Engineer: What is the target, and where is the site?

Analyst: It is a bacterial DUF5678 domain-containing protein, possibly just one domain of it. The site is mostly helical, with hydrophobic and charged side chains and a short stretch of loop.

Engineer: The target sequence is: MAAKYLQLFQLMLKENESILSNFKLLHDKYALDPNTYQDQYNLEGEKVMEVIRKYEDMLTLHTENSGFGKYAANLSDKFRGACKLIYPKLDFIGVKRD

The starting nanobody, numbered sequentially like the target, is: QVQLQESGGGLVQPGGSLRLSCAASGFISSDSAMRWYRQAPGEEREFVAFIIEKLGVTNYADSVKGRFTISRDNGKNTLYLQMNSLKPEDTAVYFCVATLDNGGASWGQGTQVTVSS

Co-folded model of the target and the binder:
Amino acid sequence: MAAKYLQLFQLMLKENESILSNFKLLHDKYALDPNTYQDQYNLEGEKVMEVIRKYEDMLTLHTENSGFGKYAANLSDKFRGACKLIYPKLDFIGVKRD
Amino acid sequence: QVQLQESGGGLVQPGGSLRLSCAASGFISSDSAMRWYRQAPGEEREFVAFIIEKLGVTNYADSVKGRFTISRDNGKNTLYLQMNSLKPEDTAVYFCVATLDNGGASWGQGTQVTVSS
């Protein structure tokens, strides 16, 4: 059976396919040319972060309510790690360039 | 550093099947997201499918769900796309894409798939 974080990760991918797949195209352009795409990356990336945080919050709230707080933190790290396998530059959303 | 070479494209009748292959020249981790995109003339590139083998995760565009299957060969640097029940609207250049360790992407040159009506 898939772990709980993977079930929520797959649900996020299924329910948000358009925004996530469109952002992947922008992410790949950003990775090759950050100077040109940083502003657009930040703008569209914030929308994607709202989606990611929504599902991450569901994971941690559900697990915390079950009394597995330490386990919840581990699952949240794994969820964010899975997102970074798709978007290696995820942490660069919101970076300002001089 | 990593070069991708697609093969298996061609001309096929509607309802037919094709299997695309993508050979990589270099290391691609099992936790790398590997993907197929396609581009029809005058269109932007469109997501088709991806796989993260380490997680056992696959995902498909709604337009191909149930007809296409993405897979990766165990222990080989080869990505596949099995395309069944092909339609004229599947006509496009299909690209193999690998996510690199530095966060960028490597794209193949593409293989033409033409579904004649």

How much is measured?

Analyst: Nothing: all structures and effects on binding are a model's computed guesses, though presumably reasonable ones. Each step changes the nanobody and is compared with the reference, the best design so far.

Engineer: The first step changes Ala105 to Leu in CDR3, where the alanine rests against the target's Asp28. What happens?

Analyst: Predicted affinity decreases sharply, and the model cannot place the nanobody reliably. A larger greasy side chain probably makes a poor neighbor for a carboxylate.

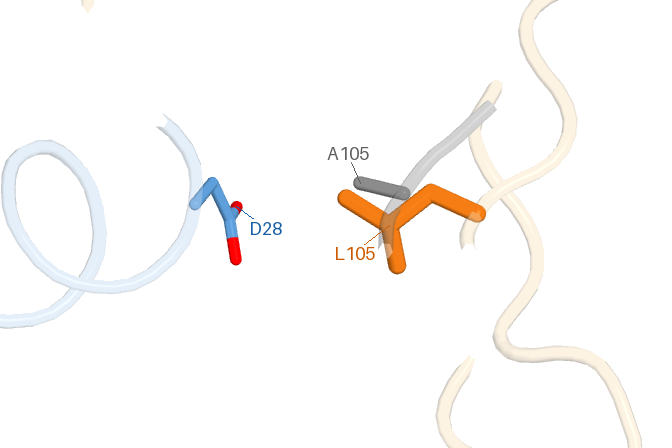
Ala105 to Leu beside the target's Asp28, with the old side chain gray, the new one orange and target residues blue. Dashes in these pictures mark polar contacts in a single prediction; the text goes by what most predictions agree on, which may be fewer bonds.

Engineer: What about Leu55 to Ile with Gly103 to Leu? Leu55, in CDR2, contacts the target's Leu6, Ala82 and Leu85, while Gly103, in CDR3, grazes its His27, Ala31, Pro88 and Lys89.

Analyst: The pair underperforms in silico, with an uncertain binding geometry. Isoleucine branches closer to the backbone, and replacing glycine restricts the loop, so either could be responsible.

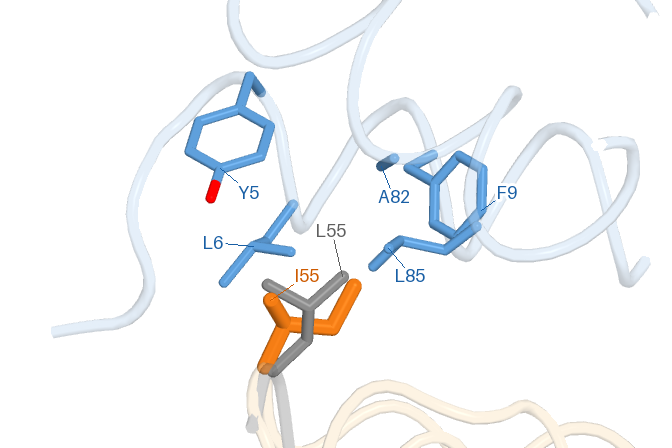
Leu55 to Ile near the target's Leu6, Ala82 and Leu85.

Engineer: And Ala33 to Val in CDR1? The alanine only just reaches the target's Leu85 and Ile86.

Analyst: Predicted affinity increases, and this becomes the reference. Valine sits against both residues, probably filling hydrophobic space that alanine leaves open. The nanobody's Ile52 loses contact with the target's Leu85, as does its Thr99 with Pro88, but the balance is favorable.

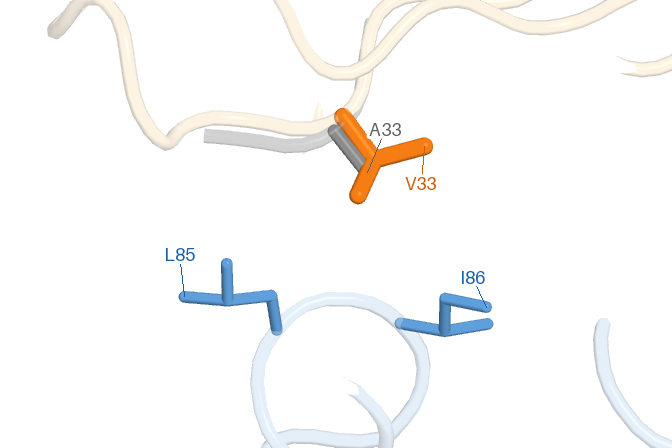
Ala33 to Val beside the target's Leu85 and Ile86.

Engineer: Suppose we combine Val57 to Met with Gly103 to Tyr. Val57, in CDR2, lies against the target's Phe9 and Gln10, and Gly103 skims its His27, Asp28, Ala31 and Pro88.

Analyst: The predicted effect is strongly negative, and no dependable complex emerges. Both changes add bulk, which may crowd the interface, but their effects cannot be separated.

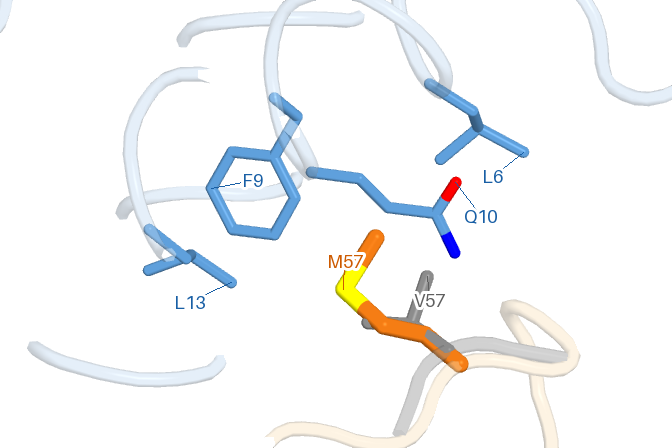
Val57 to Met near the target's Phe9 and Gln10.

Engineer: Arg35, in CDR1, forms a salt bridge with the target's Asp28 and leans on its Lys24, a like charge. How does Arg35 to Gly fare?

Analyst: It is expected to be a much weaker binder, with no clear docking position. Losing the salt bridge and the long side chain apparently costs more than any relief from repulsion.

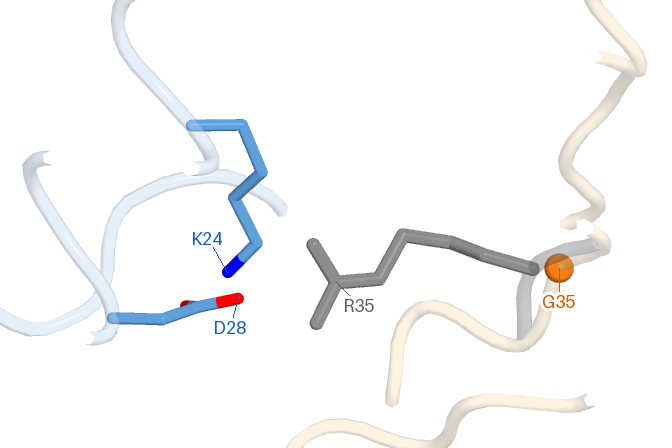
Arg35 to Gly, laid onto the earlier pose, with the target's Lys24 and Asp28.

Engineer: Take Phe50 to Gly together with Ala105 to Gly. Phe50, in CDR2, touches the target's Leu13 and Ile86, and Ala105 meets its Asp28.

Analyst: This is predicted to impair binding severely, leaving the placement unresolved. Removing the ring plausibly opens a hydrophobic gap, though added flexibility in CDR3 could also contribute.

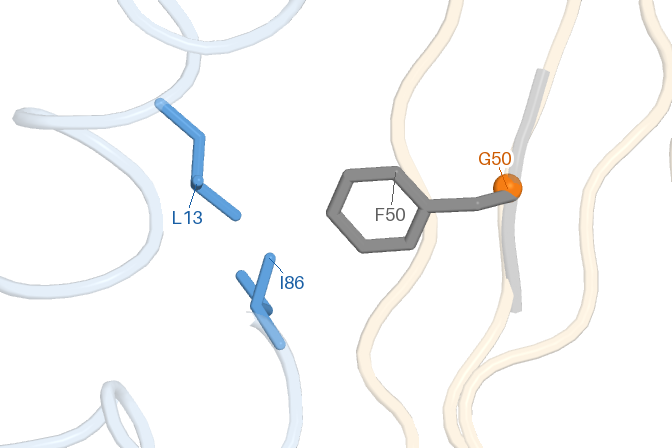
Phe50 to Gly, laid onto the earlier pose, with the target's Leu13 and Ile86.

Engineer: Asn59, in CDR2, also touches the target's Leu13. What does Asn59 to Glu do?

Analyst: Predicted affinity decreases. Glutamate keeps that contact and reaches the target's Lys14, but without a salt bridge. The contacts don't explain the loss, although a charge beside leucine may be costly.

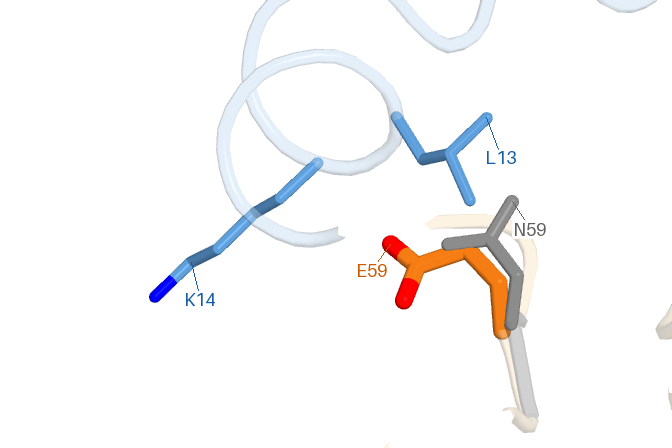
Asn59 to Glu near the target's Leu13 and Lys14.

Engineer: And Asn59 to His plus Ala105 to Trp, at the contacts with the target's Leu13 and Asp28 respectively?

Analyst: That design underperforms badly in silico and has no trustworthy pose. Tryptophan may suit the carboxylate as poorly as leucine does, but histidine's share is unknown.

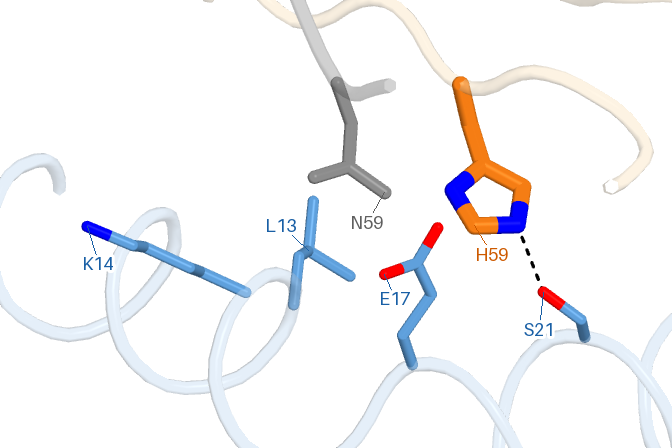
Asn59 to His near the target's Leu13, Lys14, Glu17 and Ser21.

Engineer: What if Val33 to Ala comes with Ala105 to Asn? Val33 contacts the target's Leu85 and Ile86, and Ala105 still faces its Asp28.

Analyst: Predicted affinity decreases steeply, and the docking becomes uncertain. Giving up valine's hydrophobic contacts probably contributes, so this says little about asparagine alone.

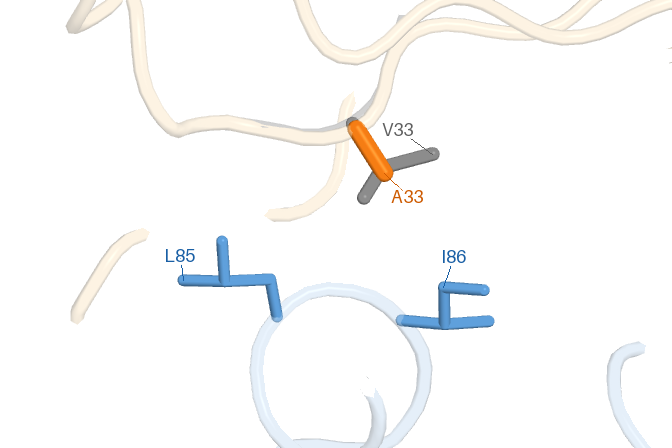
Val33 to Ala beside the target's Leu85 and Ile86.

Engineer: Asn102, in CDR3, now only brushes the target's Lys89. How about Asn102 to Trp?

Analyst: Predicted affinity is about unchanged, so the reference stays. Tryptophan lies against the target's Ala31 and Leu32, its backbone hydrogen-bonds to Lys89, and the nanobody's Thr99 regains the target's Pro88. Why these contacts bring no net gain is unclear.

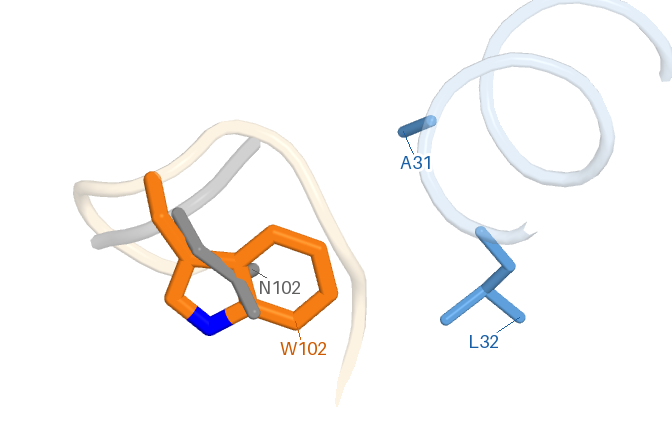
Asn102 to Trp near the target's Ala31 and Leu32.

Engineer: Consider Val57 to Tyr with Gly104 to Val. Val57 meets the target's Phe9 and Gln10, while Gly104, in CDR3, lightly touches its Ala31.

Analyst: A much weaker binder is expected, and the model settles on no firm arrangement. Tyrosine may be too large, or the loop may need glycine's flexibility.

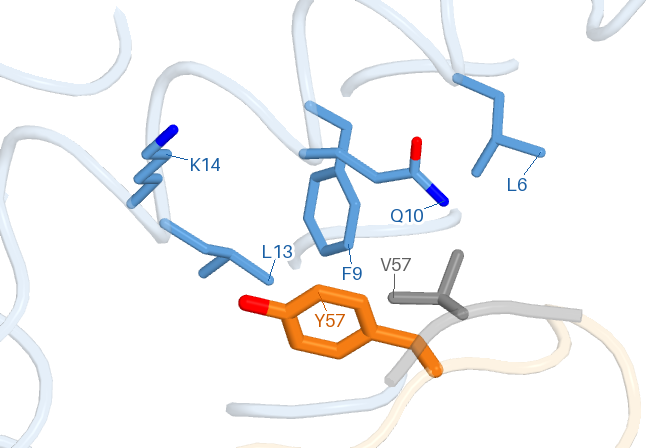
Val57 to Tyr near the target's Phe9, Gln10 and Leu13.

Engineer: What follows from Phe50 to Pro and Leu55 to Lys? Phe50 covers the target's Leu13 and Ile86, and Leu55 nestles among its Leu6, Ala82 and Leu85.

Analyst: The predicted effect is heavily negative, with no reliable bound position. Proline removes the ring and may distort the strand, while lysine brings charge to a hydrophobic patch. Either could suffice.

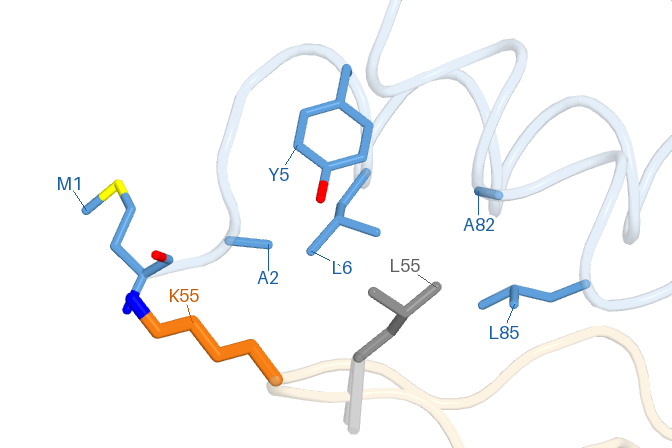
Leu55 to Lys, laid onto the earlier pose, with the target's Leu6, Ala82 and Leu85.

Engineer: How does Thr99 to Asp with Ala105 to Asn do? In CDR3, Thr99 grazes the target's Lys24 and Pro88, and Ala105 rests on its Asp28.

Analyst: The pair is predicted to improve binding and joins Val33 in the new reference. Asp99 forms a salt bridge with the target's Lys24, despite lying near the like-charged Asp28, and Asn105 hydrogen-bonds to that Asp28. The nanobody's Ile52 also gains contact with the target's Ile86. Polar pairing is the likely reason, but neither change earns the credit alone, especially as Asn105 also appears in the poorly scoring design with Ala33.

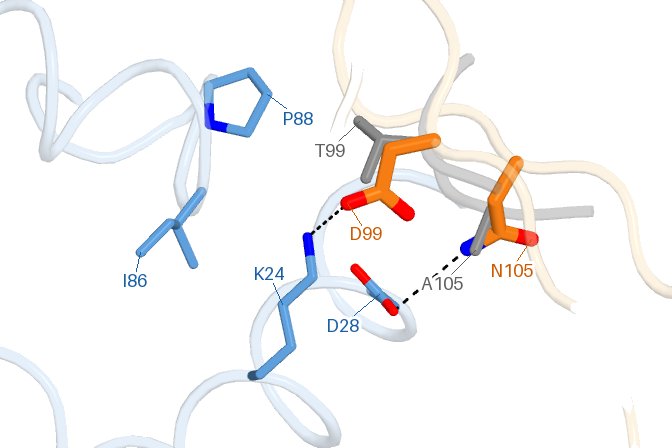
Thr99 to Asp and Ala105 to Asn near the target's Lys24 and Asp28.

Engineer: Ser30, in CDR1, has no lasting contact with the target. What about Ser30 to Asp?

Analyst: The predicted effect is neutral, and the reference keeps serine. Aspartate finds no steady partner either, probably because the position lies outside the interface.

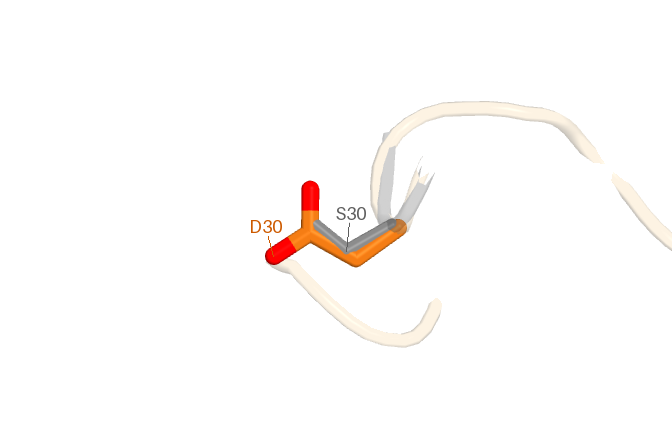
Ser30 to Asp, with no target residue close enough to be drawn.

Engineer: And Phe50 to Ser, replacing the ring against the target's Leu13 and Ile86?

Analyst: Predicted affinity decreases greatly. The nanobody adopts a different pose, in which serine merely brushes the target's Leu85. This single change suggests that the ring anchors the interface, consistent with the glycine and proline designs.

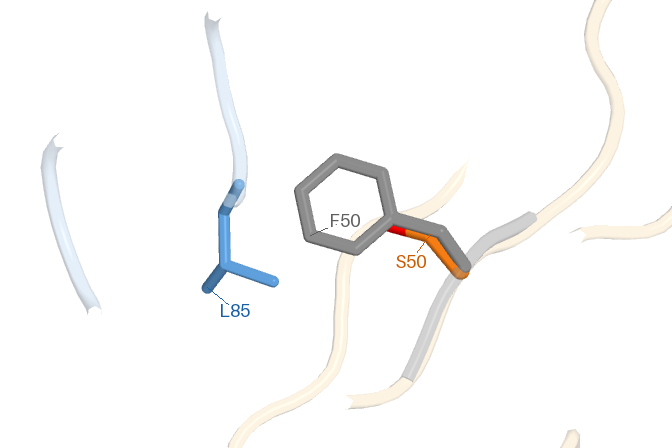
Phe50 to Ser near the target's Leu85, with the old binder laid onto the new pose.

Engineer: What does Leu55 to Phe do, where leucine contacts the target's Leu6, Ala82 and Leu85?

Analyst: It underperforms by a wide margin in silico, without a well-defined complex. Phenylalanine is hydrophobic too, so shape probably matters here, which also fits the isoleucine design.

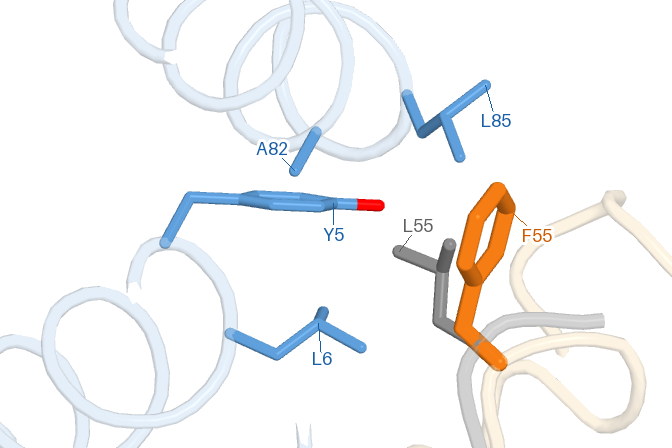
Leu55 to Phe, laid onto the earlier pose, with the target's Tyr5, Leu6, Ala82 and Leu85.

Engineer: Which design is best overall?

Analyst: The one carrying Ala33 to Val, Thr99 to Asp and Ala105 to Asn. It far outperforms the start in silico, though confidence in its predicted interface is only moderate. Its sequence is: QVQLQESGGGLVQPGGSLRLSCAASGFISSDSVMRWYRQAPGEEREFVAFIIEKLGVTNYADSVKGRFTISRDNGKNTLYLQMNSLKPEDTAVYFCVADLDNGGNSWGQGTQVTVSS

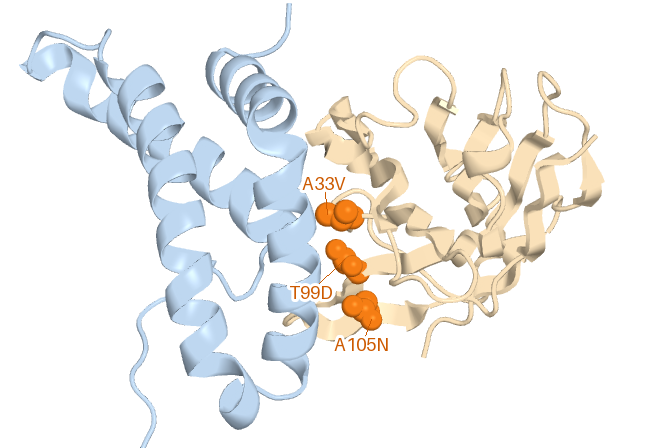
The final complex, with the target pale blue, the binder pale orange and side chains that differ from the start as orange spheres.

Engineer: So what does this target want from a binder?

Analyst: The predictions favor well-fitted hydrophobic side chains: Val33 and Ile52 against the target's Ile86, Phe50 across its Leu13 and Ile86, and Leu55 among its Leu6, Ala82 and Leu85. Val57 against its Phe9 and Gln10 looks worth keeping, though it is only replaced in paired changes.

At the target's Lys24 and Asp28, they favor complementary polar groups: the nanobody's Arg35 and Asp99 for salt bridges and Asn105 for a hydrogen bond, the latter two supported only as a pair. The framework's Tyr37 and Phe47 contact the target's Leu25 and Ser21 respectively, but remain untested.

The predictions argue against stripping the side chains of the nanobody's Arg35 or Phe50, and against phenylalanine at 55, glutamate at 59 or large hydrophobic residues at 105. Evidence against replacing its Gly103 or Gly104 is weaker, since those changes never come alone.